# Nanobody design against the sulfurtransferase TusA family protein

Target sequence: MSNQNGSNQKGADQAGSFQPDTVLDASGLHCPLPLLKTKQALAVLAAGELLEVRSTDAGSWRDMASFTDQSTHTLEGREQRGDVYIYWIRKAQDARL

Starting nanobody: QVQLQESGGGLVQAGGSLRLSCTTSGFTGDHDADSWFRQAPGEEREFVGAIFAYNGRTDYADSVKGRFTISRDNAKNTFYLQMNSLKTEDTAVYYCAKGPLNIIPRTGKGGLYWGQGTQVTVSS

Structure prediction before any mutation:
């Protein structure tokens, strides 16, 4: 018997969970540019800063998760708002990493 | 050498309008985000709005949404802040800023290039 759980987009209610220190809007750019721009942005952020990245490239959904998982940065959340994908990535606390 | 210069500040009555300009030089291509910040006496510099490279999308502080509009003329290396329905609390020194790599530090702390500021005074 399958569960009757509704599909809920966590964070879609916009409860103000994330307050970014820095914003990058990469909408309209295609793979690999959203990820490249994200890496460039993170390189110049101070440790512990929160980056909000916006993208309209569906491939960024997996790419941002894979990138952050292989890094010392933390993907604190992601969501889809219409055709825009939004990522909140925290710059690693140790700037040498 | 990069440079940003604001112009268009002045005295205006509440409910009035004013357009600020920021002329830039020394930047390669148009890969940067363009933004405006403001600072009232005794306050920290606060984000007003930004327009991003590539897509022209904009962000605004809640306090100015619907009243202020950022636009850009790349042929003139100039971007603008159109301020409508001005209020006395909009009185501040306004700074233009460019965010290299198409990013905007919302606190104003970070790798922004700044102009020297232009005074906007809104009288009641």
């Amino acid at each position: 018997m399958s569960n009757q759980n509704g599909s809920n987009q966590k964070g879609a209610d916009q409860a103000g969970s994330f307050q970014p220190d820095t914003v990058l809007d990469a909408s309209g750019l295609h793979c690999p540019l959203p990820l490249l721009k994200t890496k460039q942005a993170l390189a110049v952020l101070a440790a512990g800063e929160l980056l909000e990245v916006r993208s309209t490239d569906a491939g960024s959904w997996r790419d941002m998760a894979s990138f952050t998982d292989q890094s010392t940065h933390t993907l604190e959340g992601r969501e889809q708002r219409g055709d825009v994908y939004i990522y909140w990535i925290r710059k690693a606390q140790d700037a040498r990493l | 050498q990069v440079q940003l210069q604001e112009s268009g500040g002045g005295l205006v009555q509440a409910g009035g309008s004013l357009r600020l300009s920021c002329t830039t030089s020394g930047f390669t291509g148009d890969h940067d985000a363009d933004s405006w910040f403001r600072q009232a006496p005794g306050e920290e510099r606060e984000f007003v709005g930004a327009i991003f490279a590539y897509n022209g999308r904009t962000d605004y502080a809640d306090s100015v949404k619907g009243r202020f509009t950022i636009s850009r003329d790349n042929a003139k290396n100039t971007f603008y802040l159109q301020m409508n329905s001005l209020k006395t609390e909009d009185t501040a020194v306004y700074y233009c800023a460019k965010g290299p790599l198409n990013i905007i530090p919302r606190t104003g702390k970070g790798g922004l290039y700044w102009g020297q500021g232009t005074q906007v005074t809104v009288s009641s």

All structures and substitution effects described here are computed predictions, not measurements.

## CDR2 and CDR3 along the target's 22–25 strand

The first step makes D59N in the nanobody's CDR2 (numbered sequentially along the chain), where D59 forms a salt bridge with target R54. The substitution is predicted to be severely damaging, so the starting sequence remains the working design. The variant cannot be placed reliably on the target, probably because a neutral amide cannot replace the charge pair.

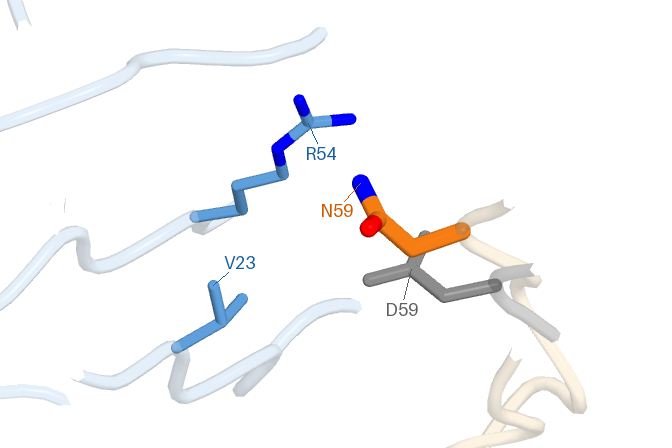
D59N near target V23 and R54, with the old side chain gray, the new one orange and target residues blue. Here and below, any dashes link polar atoms that lie close in one sampled model; the text goes by what most predictions agree on, which may be fewer bonds.

I104L alters a CDR3 residue whose backbone hydrogen-bonds to that of target V23. It is expected to hurt, and no dependable binding mode emerges. Isoleucine's β-branching may support the extended conformation this pairing needs.

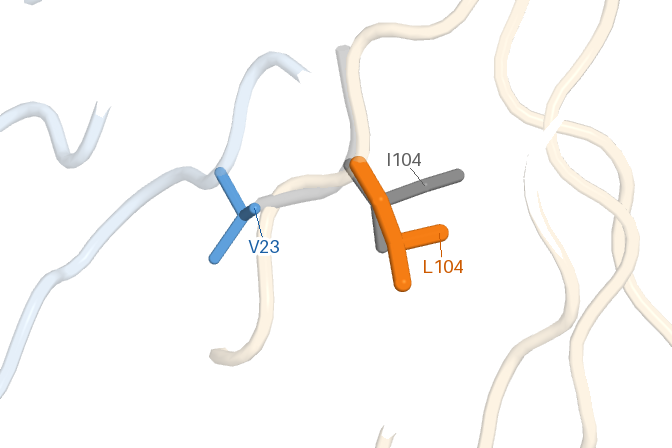
I104L beside target V23.

F52R replaces a CDR2 ring that rests against target V23 and D25. Binding is predicted to be greatly impaired, with the nanobody's position left uncertain. A flexible, charged chain is probably a poor cover for the nonpolar valine.

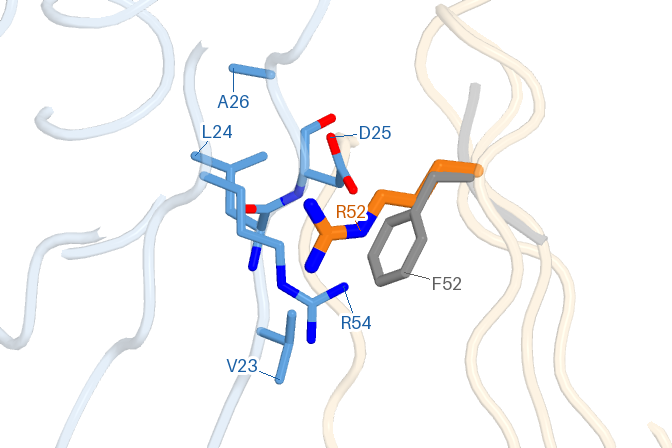
F52R, overlaid on the earlier pose, with target V23, D25 and R54.

The next step combines R57S, P105H and K109R. Binder R57 lies against target D25 and S27, P105 grazes target D21 and T22, and K109 has no stable contact. The set is computed to be strongly unfavorable. Without a trustworthy complex, the contacts cannot show which substitution is responsible.

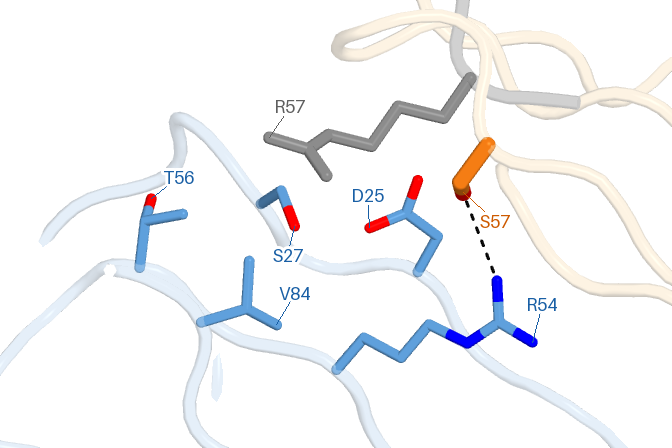
R57S near target D25 and S27.

## Nonpolar contacts around target L24 and the helix

I103Q changes a CDR3 side chain that sits against target T22 and L24. It is expected to hurt badly. No clear pose results, and the likely cost is burying a polar amide against a largely nonpolar patch.

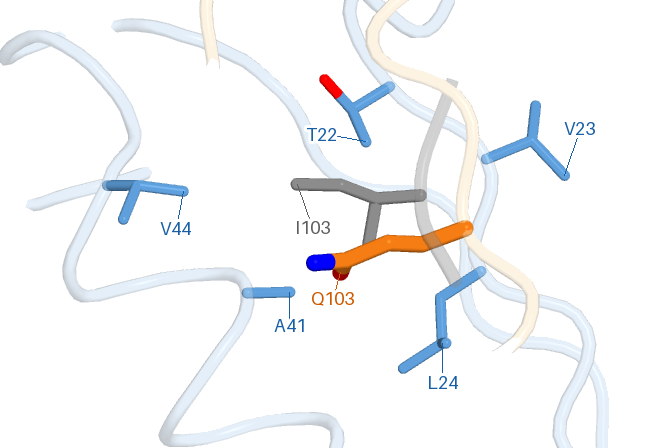
I103Q with target T22, L24, A41 and V44.

A53N, L101M and R106K come together. Binder A53 skims target D25, and L101 leans on Q40 and V44 in the target's helix. R106 shares a backbone hydrogen bond with target D21 and contacts D21 and V23, close to the like-charged target R54. The combination is predicted to be highly damaging, and its placement is unresolved. Crowding at binder position 53 or altered CDR3 packing could each contribute.

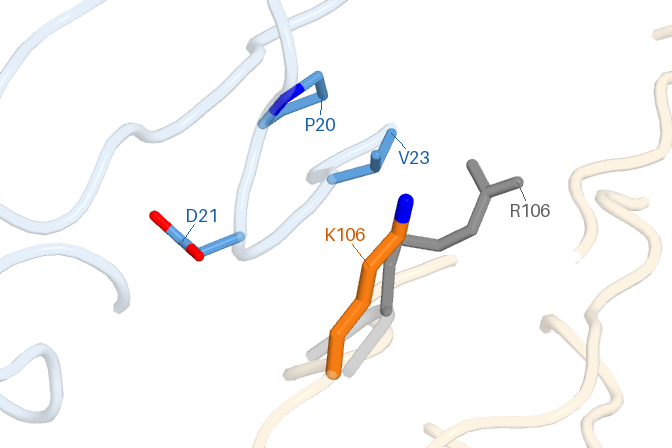
R106K beside target P20, D21 and V23.

N102F replaces an asparagine that touches target L24 and hydrogen-bonds to the backbone of target D25. It is computed to be very unfavorable, with no reliable geometry. The rigid ring may be too bulky for this spot.

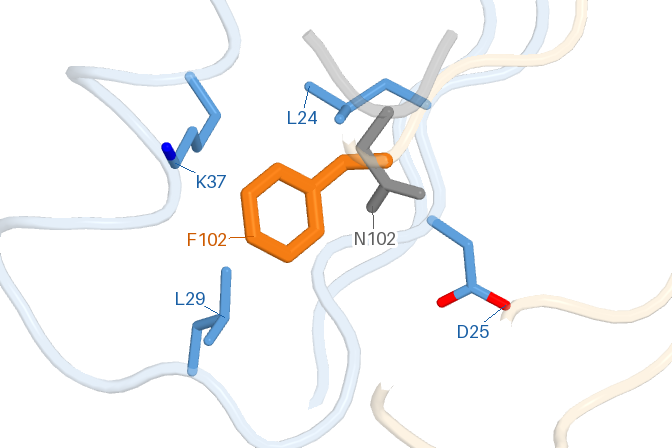
N102F among target L24, D25, L29 and K37.

Another step joins Y54F, I103L and R106N. Binder Y54 contacts target L29 and K37 and hydrogen-bonds to the lysine, while I103 meets target T22 and L24, and R106 lies along target D21 and V23. Together they are predicted to impair binding sharply. The new contacts are uncertain, but the missing hydroxyl and reshaped CDR3 side chains are plausible causes.

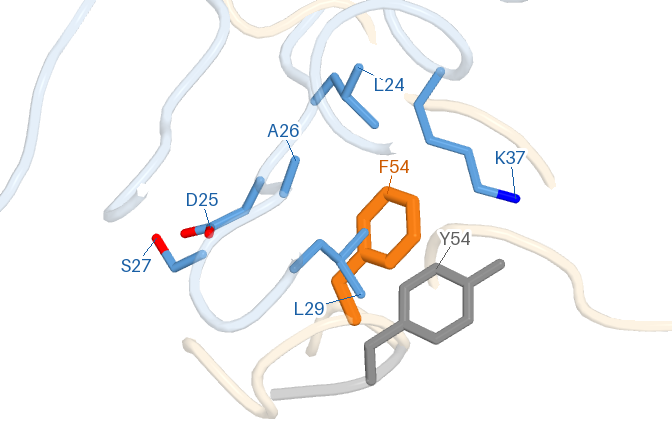
Y54F, superimposed on the earlier pose, with target L29 and K37.

L101R, T107K and K109R all fall in CDR3. L101 rests on target Q40 and V44, T107 brushes target D21, and K109 makes no lasting contact. This step is expected to hurt and yields no convincing pose. Added positive charge may be unwelcome, particularly against target V44.

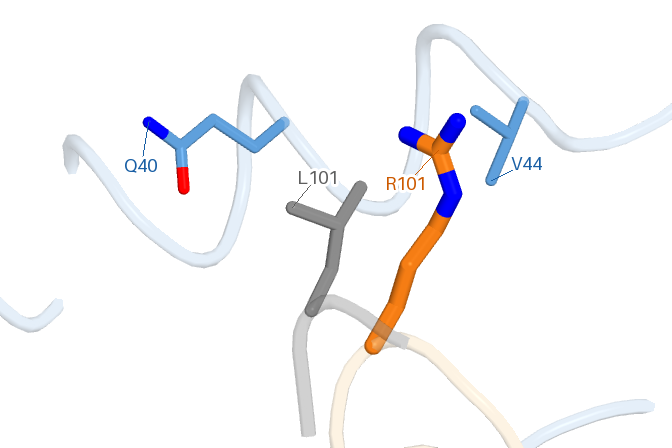
L101R facing target Q40 and V44.

## Where the two loops meet over target L24 and D25

F52H, N55S and N102M surround target D25. Binder F52 covers target V23 and D25. N55 hydrogen-bonds to the target's D25 side chain and the backbones of D25 and S27, while N102 touches target L24 and bonds to the D25 backbone. The result is computed to be unfavorable.

H52 keeps the ring contacts, S55 keeps only the bond to the D25 side chain, and M102 reaches target L24, L29 and K37 without a hydrogen bond. Binder Y54 also loses its bond to target K37, and R57 its contacts with target D25 and S27. The new packing apparently fails to repay the thinner polar network.

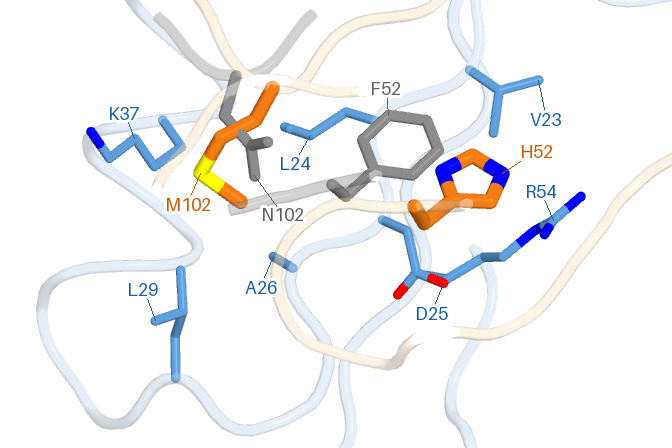
N102M and F52H with target V23, L24, D25, L29 and K37.

Y54E, L101A and N102S change the residues that meet target L29 and K37, Q40 and V44, and L24 and D25, respectively. The trio is predicted to be very damaging, and no pose can be trusted. Although glutamate could in principle pair with target K37, losing both a ring and a leucine probably removes too much packing.

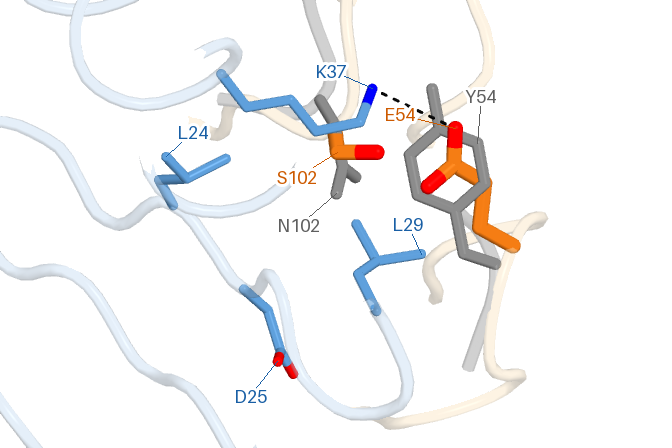
N102S and Y54E near target L24, D25, L29 and K37.

I103V trims one carbon from the side chain lying on target T22 and L24. It is predicted to impair binding severely, leaving the complex poorly defined. Since valine is also nonpolar and β-branched, the site seems to need isoleucine's full reach.

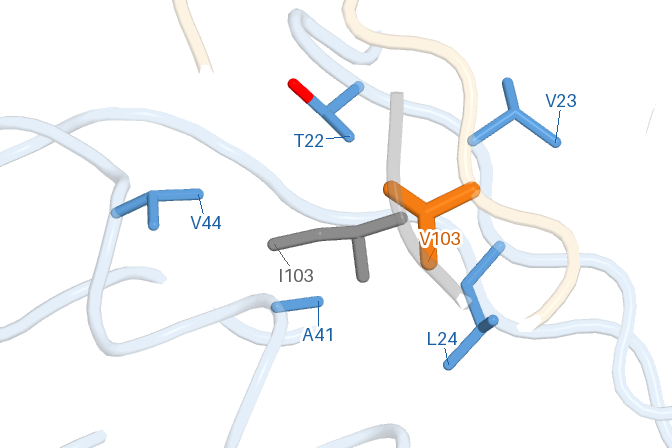
I103V with target T22, L24, A41 and V44.

R57N shortens the CDR2 residue lying against target D25 and S27. It is predicted to improve binding and joins the working design. N57 no longer contacts target S27, but stays against D25 and gains a hydrogen bond to it. A short amide may meet this carboxylate more precisely than a flexible arginine, despite giving up the complementary charge.

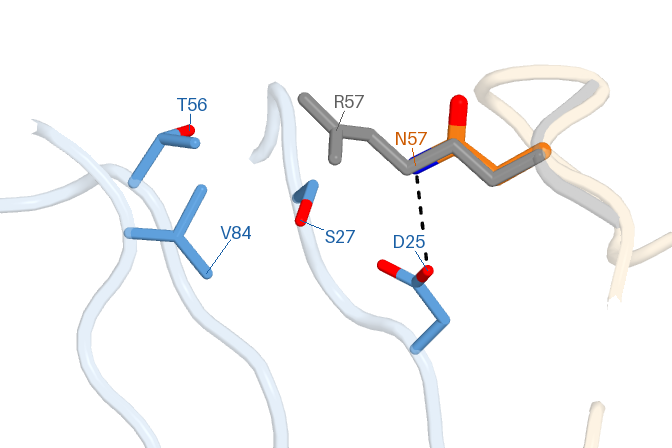
R57N beside target D25 and S27.

## The CDR2 rings and their CDR3 neighbors

With N57 in place, the next step makes F52N, Y54H and L101Y. In the working design, F52 covers target V23, L24 and D25, Y54 engages target L29 and K37, and L101 touches target V44. The set is computed to be highly unfavorable and has no settled pose. Smaller CDR2 side chains may leave gaps, or the new tyrosine may crowd the target's helix.

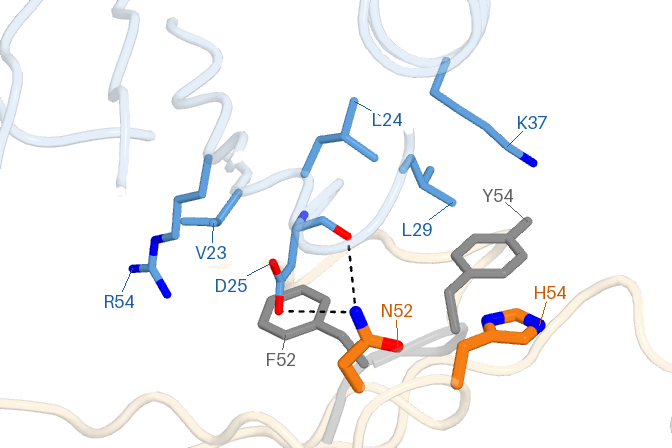
F52N and Y54H with target V23, D25, L29 and K37.

F52V, Y54R and I103R replace those same two rings and the isoleucine on target T22 and L24. They are expected to hurt greatly, and the modelled placement is unreliable. Lost aromatic surface, repulsion from target K37 and a buried charge at binder position 103 are all possible reasons.

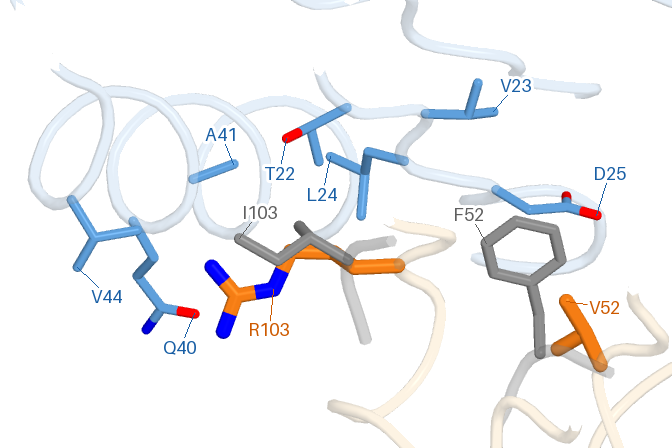
I103R and F52V with target T22, V23, L24 and D25.

N57R, I103Y and I104T alter, respectively, the hydrogen-bond partner of target D25, the contact with target T22 and L24, and the residue paired with the backbone of target V23. This step is predicted to be heavily damaging, with no credible arrangement. It undoes a favorable substitution, and the tyrosine may also overfill the isoleucine's site.

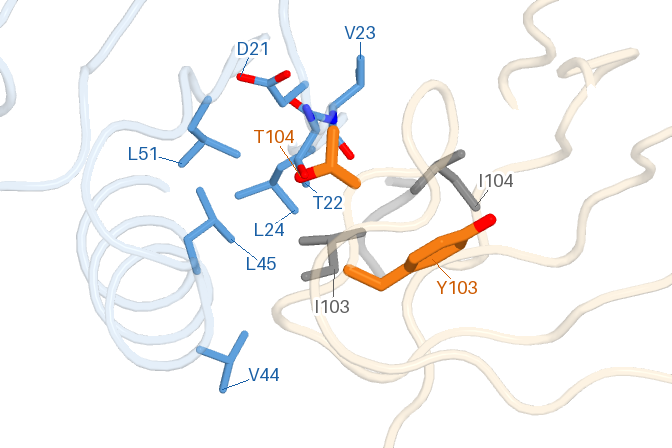
I103Y and I104T, laid over the earlier pose, with target T22, V23 and L24.

H31L, F52W and N102G span all three CDRs. H31 has no persistent target contact, F52 covers target V23, L24 and D25, and N102 touches target L24 and bonds to the D25 backbone. The combination is predicted to be advantageous, and all three enter the working design.

W52 lies on target V23 and D25, G102 only grazes the strand, and L31 still makes no steady contact. Binder D32 gains a salt bridge with target K37. Y54 settles against target D25, trading its bond to K37 for one to the D25 backbone, which N55 releases. The larger ring and the room left by glycine may allow this rearrangement, but no substitution can be credited alone.

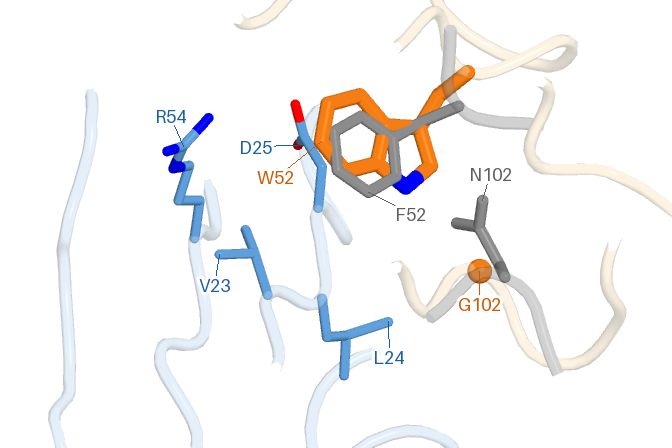
F52W and N102G with target V23, L24 and D25.

## The whole interface

The best design carries H31L, F52W, R57N and N102G. It is predicted to improve binding greatly over the start, and its modelled interface is moderately confident.

Final sequence: QVQLQESGGGLVQAGGSLRLSCTTSGFTGDLDADSWFRQAPGEEREFVGAIWAYNGNTDYADSVKGRFTISRDNAKNTFYLQMNSLKTEDTAVYYCAKGPLGIIPRTGKGGLYWGQGTQVTVSS

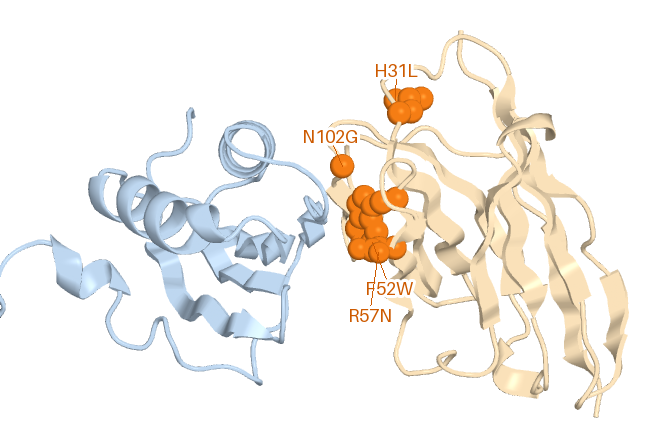
The final complex, with the target pale blue, the nanobody pale orange and side chains that differ from the start as orange spheres.

The predictions favor a binder whose CDR3 pairs with the backbone of target V23 and D21 through I104 and R106. Position 103 prefers isoleucine over glutamine or valine, and in the final model it fits against target T22, L24 and A41. L101 covers target Q40 and V44, although it is never varied alone.

In CDR2, they favor an aromatic ring at 52 over target V23, tyrosine at 54 against target D25 and L29, and short hydrogen-bonding amides at 55 and 57 around target D25. Binder aspartates at 59 and 32 pair with target R54 and K37, respectively. The evidence for W52 and G102 applies only to their combination with L31.

The changes to avoid, on these predictions, are neutralizing binder D59, placing arginine at 52, putting a bulky ring at 102, shortening I103 or making it polar, and exchanging I104 for leucine.